Q: A tryptophan stands out on a helix of the target, a DUF3139 domain-containing protein from Clostridium. How does this 63-residue minibinder meet the surface around it?

Target: MKIFQKKYIFITIFILLAFNNIFLRYRIFSIGDQKEREQILSSTIWKLHKEGYDAKEIKNITVQYNALKGGLLPYEVLVVFSTNPSRAYLYSWVDVHKKGKEVERIGECASNF

Starting binder: SYIDAIVEELAEEILRKNIYDFREFKKIAKEIAKRRGVELSDKTYFEIAARANELRAKIREAQ

Structure prediction before any mutation:
Amino acid sequence: MKIFQKKYIFITIFILLAFNNIFLRYRIFSIGDQKEREQILSSTIWKLHKEGYDAKEIKNITVQYNALKGGLLPYEVLVVFSTNPSRAYLYSWVDVHKKGKEVERIGECASNF
Amino acid sequence: SYIDAIVEELAEEILRKNIYDFREFKKIAKEIAKRRGVELSDKTYFEIAARANELRAKIREAQ
Repeated sequence: MKIFQKKYIFITIFILLAFNNIFLRYRIFSIGDQKEREQILSSTIWKLHKEGYDAKEIKNITVQYNALKGGLLPYEVLVVFSTNPSRAYLYSWVDVHKKGKEVERIGECASNF
Repeated sequence: SYIDAIVEELAEEILRKNIYDFREFKKIAKEIAKRRGVELSDKTYFEIAARANELRAKIREAQ
């Protein structure tokens, strides 16, 4: 029956539109996500370099998302030093406008690395 | 310079693999340096990582 075929065609179109909408929202979030992660990571690496650290003194530097920051500049950087691998030190933007692209140590937490 | 070449190759790899982990940056940079027959100091790895991360961002935005 041709009426049932039209019903399935409409359902398929709605599913494709829903998928496309979800995919576009994911892309917009991901594009912004990459830029923010790149910026804070770069600023943190340069800060540690300027402070005189060698790469061997740094066990790792990773970017994390902090949902508790309310969405504005939600990324922070965890730095784990080789001499104290059980602790991670948190770095975040000094200023919400990223003046001078400066980050500062804002705290510490237990390392799960 | 050979440092510039390592930075470019690292930037391409971390962009392609979507890497944001400094330990992985160091691992890949060491592999590139070894393949090119170059020894790098620990300070130089920091500079290479920072420059590669900035370069991959420029490449990504140009696409």

A: The structures are computed, and every verdict on binding is a prediction drawn from a modeled interface, with nothing measured. The binder's third helix lies along the target helix, with Ala50, Arg51 and Glu54 against that tryptophan, Trp46. Binder Phe46 nestles among target Ile45, Leu48, Ala55 and Ile58, while binder Arg56 and Arg60 form salt bridges with target Glu38. The binder's second helix and the loop before it meet a target strand around Asn60 and Ile61.

Q: What does the first round, K43R+F46R+E47N, do?

A: Predicted affinity falls steeply. On the third helix, Lys43 and Glu47 only graze the target, but Phe46 fills a largely hydrophobic patch. A charged arginine there is the likeliest problem, though the changes come together and the variant has no reliable placement.

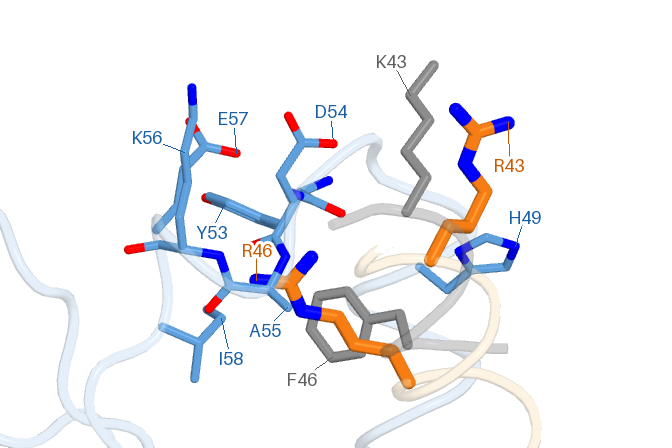
F46R and K43R are laid onto the earlier pose near target His49, Ala55 and Ile58, with old side chains gray, new ones orange and target residues blue. The close-ups each come from a single predicted structure, whose polar contacts are dashed; a bond that most other predictions lack is treated as absent in the text.

Q: How about F22Y, at the start of the second helix?

A: It is favored by the calculation and becomes the best design so far. Tyr22 keeps the backbone pairing and packing with target Ile61, but gives up contact with Ile45, Ile58 and Asn60. Binder Tyr20 gains packing against target Val63, while it and binder Lys26 lose hydrogen bonds. These contacts do not readily explain the gain.

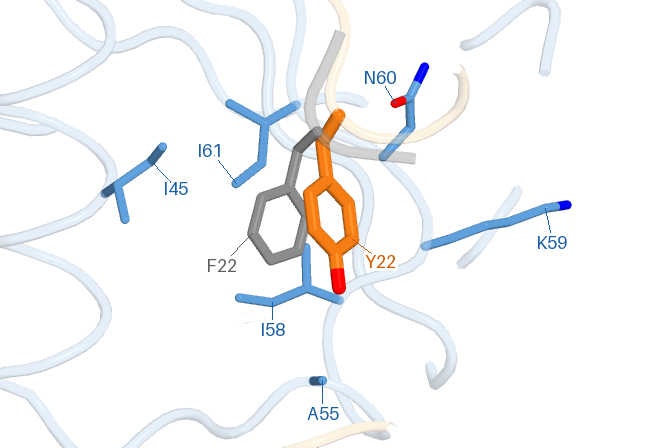
F22Y is shown with target Ile45, Ile58, Asn60 and Ile61.

Q: And A57E, on the third helix?

A: It scores far below the best design so far. Like the alanine, Glu57 rests against target Glu38, and it adds a hydrogen bond to Gln39. Putting a carboxylate beside another may cost more than that bond returns.

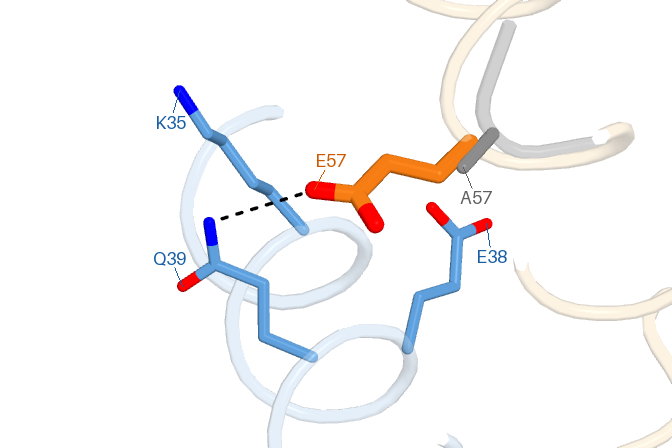
A57E is shown with target Lys35, Glu38 and Gln39.

Q: What comes of N18D+D21K+F25Y?

A: The set is strongly disfavored by the calculation. Beforehand, loop residues Asn18 and Asp21 hydrogen-bond to target Gln34 and Asn60 respectively, and Phe25 on the second helix leans on target Leu41. Altered loop charges or the added hydroxyl could disturb these, but the variant's position is too uncertain to say.

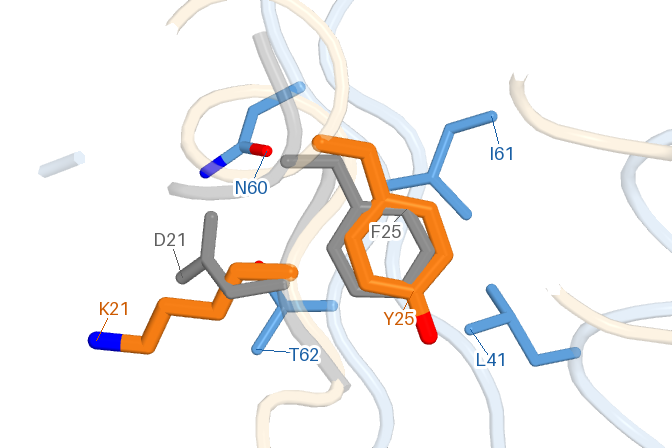
D21K and F25Y are shown with target Leu41, Asn60 and Thr62.

Q: Where does R23Y+N53A land?

A: Predicted affinity is much lower, and no dependable complex emerges. Binder Arg23 has a backbone hydrogen bond with target Asn60 and touches Phe113. Asn53, on the third helix, bonds to the backbone of target Glu38 and contacts Leu41. Alanine cannot make that side-chain bond, though the tyrosine may share the blame.

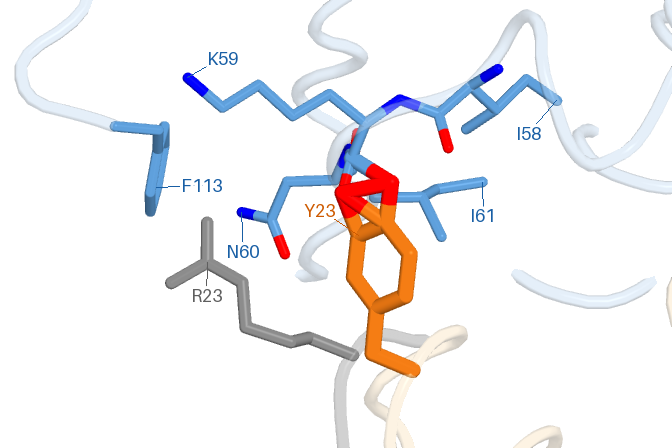
R23Y is shown with target Lys59, Asn60 and Phe113.

Q: What about Y22P?

A: It is computed to be highly unfavorable. Tyr22 pairs its backbone with target Ile61, and proline has neither an amide hydrogen to donate nor an aromatic ring to pack. That is a plausible cause, although the variant cannot be placed with confidence.

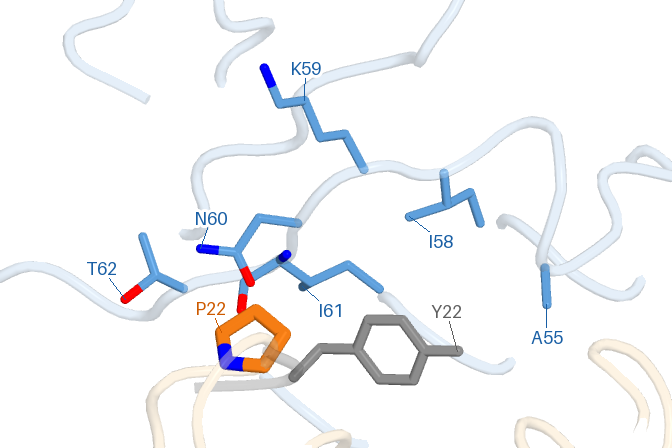
Y22P is laid onto the earlier pose beside target Asn60, Ile61 and Thr62.

Q: How does A50S+A57E fare?

A: Predicted affinity falls sharply, leaving the binding geometry unresolved. Ala50 lightly brushes target Ile45, and Ala57 sits against target Glu38. A hydroxyl near a hydrophobic side chain and an acid near an acid could both be poor matches.

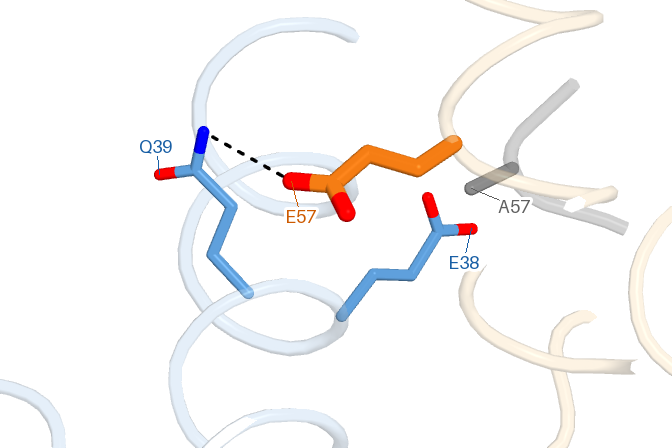
A57E is shown beside target Glu38 and Gln39.

Q: And D21N+D42E?

A: Predicted affinity rises, and both changes carry forward. In the loop, Asn21 hydrogen-bonds to target Thr62 where the aspartate reached Asn60, and binder Tyr20 gains a backbone pairing with target Val63. On the third helix, Glu42 touches target Lys56 just as Asp42 did. The extended strand pairing may be the benefit, but neither change is tested alone.

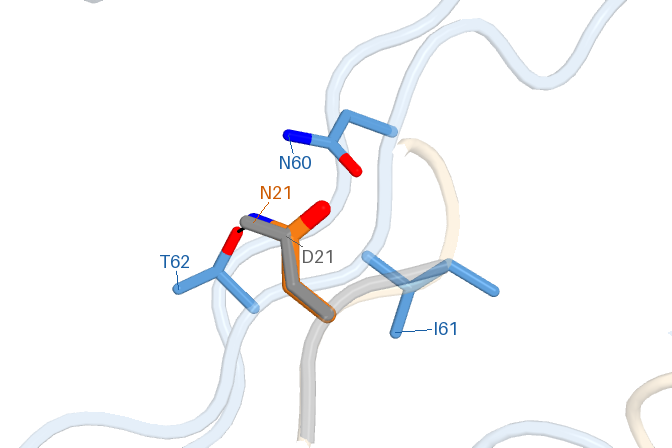
D21N is shown with target Asn60, Ile61 and Thr62.

Q: What happens with A11V+A57E?

A: The pair scores far below the best design so far, with no trustworthy pose. Ala11, on the first helix, has no steady contact with the target, so valine would presumably act through the binder's fold. Glu57 again replaces a small residue next to target Glu38.

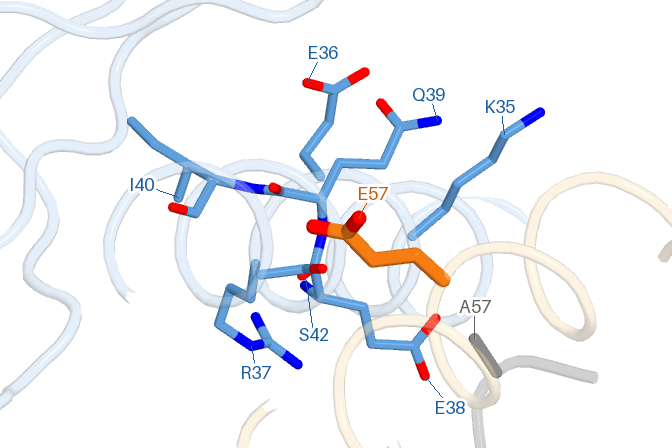
A57E is laid onto the earlier pose near target Glu38, Gln39 and Ser42.

Q: What does the round with R23Y+K43I+E61Y give?

A: Much lower predicted affinity. On the third helix, Tyr61 turns a glancing contact with target Lys35 into packing and a hydrogen bond, while Ile43 stays peripheral. Tyr23, however, loses the arginine's bond with target Asn60. The binder shifts, separating its Tyr20 from target Val63 and its Asn18 from target Gln34. The local gain seems not to repay those losses.

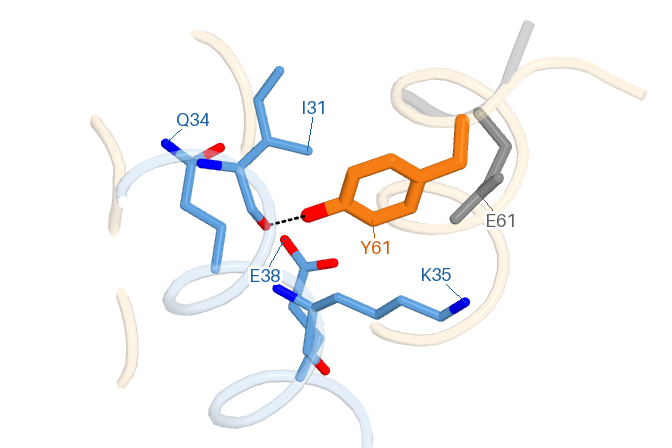
E61Y is shown with target Gln34, Lys35 and Glu38.

Q: What about A57E alone on the current design?

A: It is heavily disfavored by the calculation. Where alanine fits against target Glu38, the glutamate only skims Glu38 and Gln39, and binder Asn21 loses its bond to target Thr62. The added charge appears to find no partner.

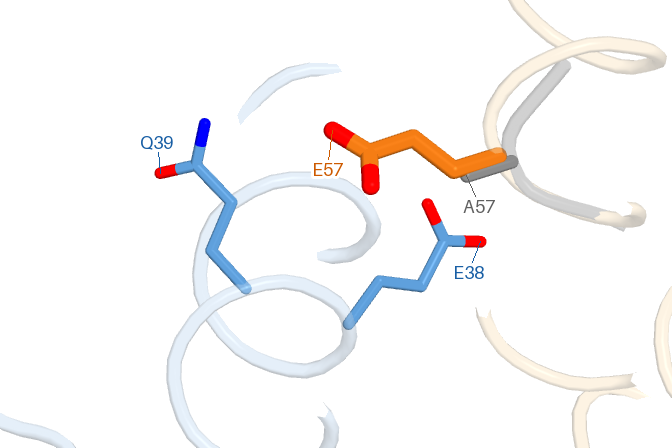
A57E is shown next to target Glu38 and Gln39.

Q: And F25M?

A: Predicted affinity is higher, so Met25 is kept. It touches target Leu41 more lightly than the phenylalanine did, but binder Ala50 now settles against target Ile45, and binder Arg23 bonds to the backbone of target Phe113. Replacing the rigid ring with a flexible chain may let the helices seat better.

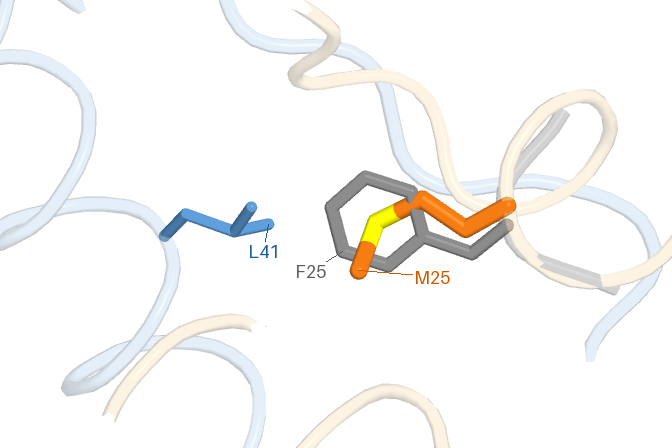
F25M is shown with target Leu41.

Q: With Met25 in place, how does A57E do?

A: It is computed to be very unfavorable. Ala57 now only brushes target Glu38, but a longer, acidic side chain could still be repelled. The variant yields no reliable structure to check that against.

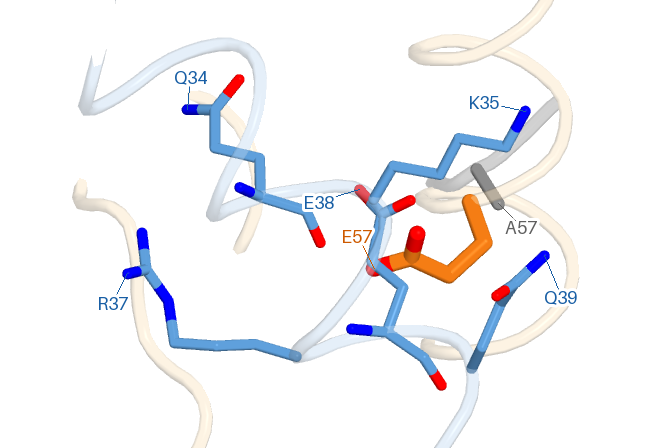
A57E is laid onto the earlier pose by target Lys35, Glu38 and Gln39.

Q: What does N21K do?

A: Predicted affinity falls a long way, and the binder's placement becomes uncertain. Asn21 hydrogen-bonds to target Thr62, and a long, positive lysine may be unable to substitute. Both variants with lysine here fare badly, which suggests a preference for a short polar residue.

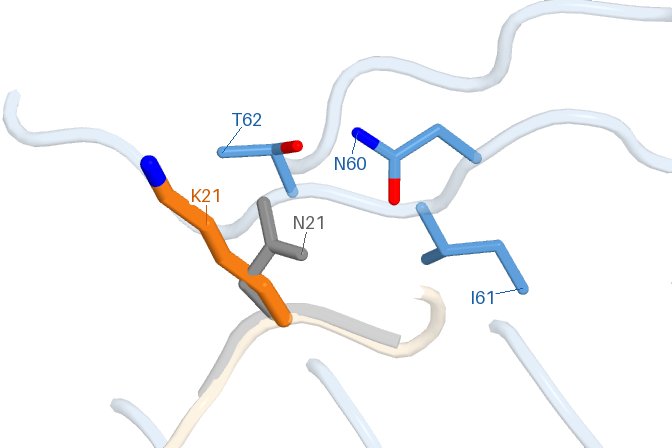
N21K is shown with target Asn60, Ile61 and Thr62.

Q: And R60Q, near the end of the third helix?

A: It scores far below the best design so far. Arg60 lies across target Gln34 and Lys35 and forms a salt bridge with Glu38. Glutamine is shorter and neutral, so losing that bridge is a likely cause, though its own contacts cannot be assigned.

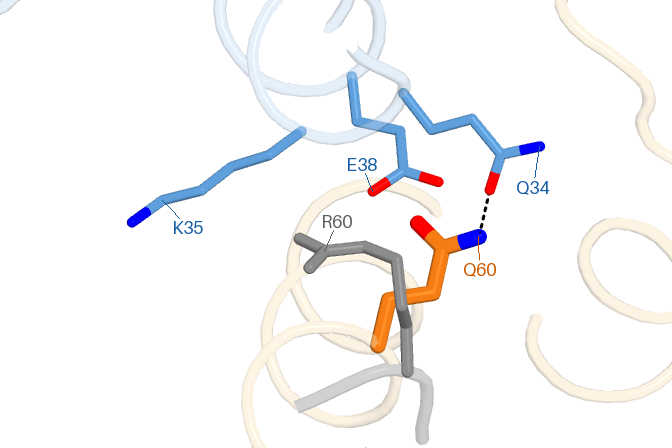
R60Q is shown with target Gln34, Lys35 and Glu38.

Q: How does M25E+A50M+A57E turn out?

A: The combination is favored by the calculation, and all three changes are kept. Met50 extends beyond alanine's contact with target Ile45 to Trp46 and His49, a good surface for a long nonpolar chain. Glu57 now rests on target Gln39, hydrogen-bonds to Ser42 and forms a salt bridge with Lys101. Glu25, like the methionine, hardly meets target Leu41. Binder Asn53 gains packing against target Ser42 and Ile45, while the bond to target Thr62 passes from binder Asn21 to Tyr20.

Since A57E alone is consistently disfavored, its companions may adjust the fit so that the carboxylate finds partners away from Glu38. No variant separates their contributions.

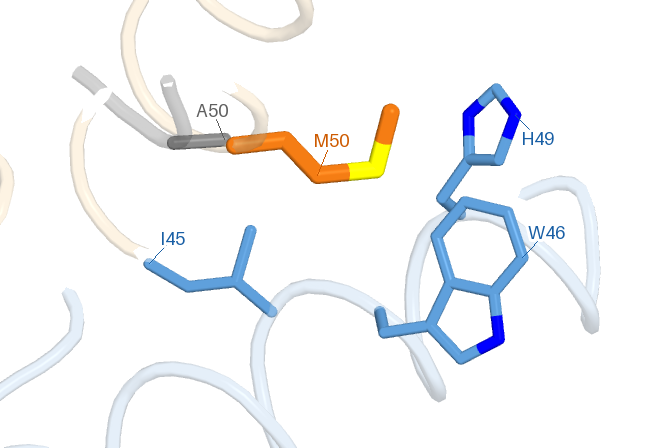
A50M is shown with target Ile45, Trp46 and His49.

Q: What about Y20Q, in the loop?

A: Predicted affinity is lower. Tyr20 lies against target Arg37, Glu38 and Val63 and pairs with the Val63 backbone. Gln20 keeps contact with Arg37 and Thr62 and adds hydrogen bonds to Gln34 and Arg37, but loses Glu38 and Val63. Binder Arg60 also lets go of target Gln34. The new polar bonds apparently do not replace the ring's packing and the backbone pairing.

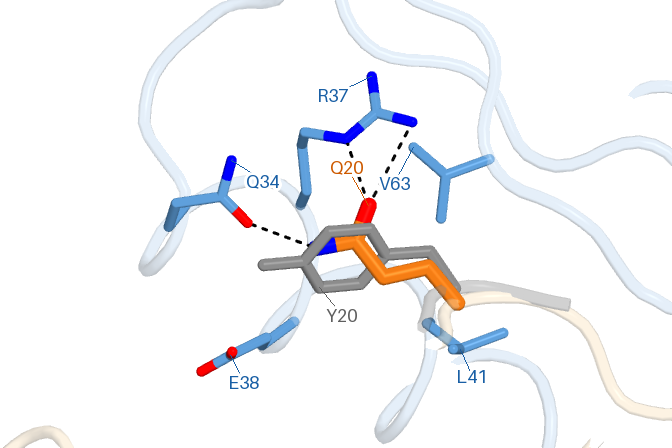
Y20Q is shown with target Gln34, Arg37, Glu38 and Val63.

Q: Which design is best overall?

A: The one carrying D21N+F22Y+F25E+D42E+A50M+A57E. Its predicted affinity is far higher than that of the starting binder, and its interface is modeled with confidence.

Final binder: SYIDAIVEELAEEILRKNIYNYREEKKIAKEIAKRRGVELSEKTYFEIAMRANELREKIREAQ

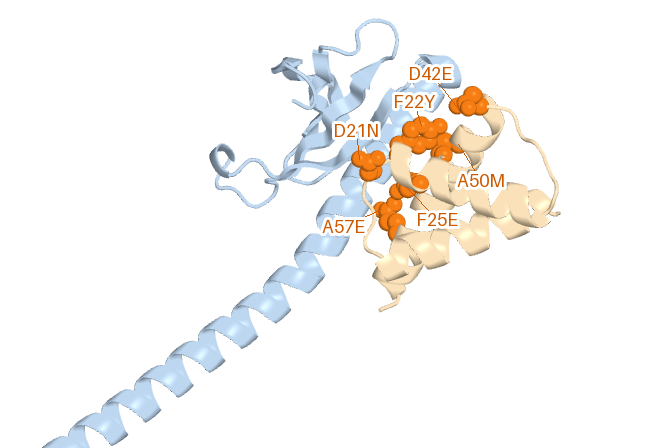
The whole final complex is shown with the target pale blue, the binder pale orange and side chains that differ from the start as orange spheres.

Q: So what does this target want from a binder?

A: The predictions favor backbone pairing along the target strand from Asn60 to Val63, supplied by binder Tyr20, Tyr22 and Arg23, with a short polar residue at position 21. They favor large nonpolar side chains, binder Phe46 and Met50, over the patch formed by target Ile45, Trp46, His49 and Ile58, with Asn53 packed alongside, although those positions are only changed in combinations. They also favor positive charge at target Glu38, supplied by binder Arg56 and Arg60.

On the binder, they disfavor proline at 22, lysine at 21, glutamine at 20 or 60, and probably arginine at 46. Glutamate at 57 is favored only together with Glu25 and Met50, where it reaches target Ser42 and Lys101. Otherwise the predictions prefer a small, neutral alanine beside target Glu38.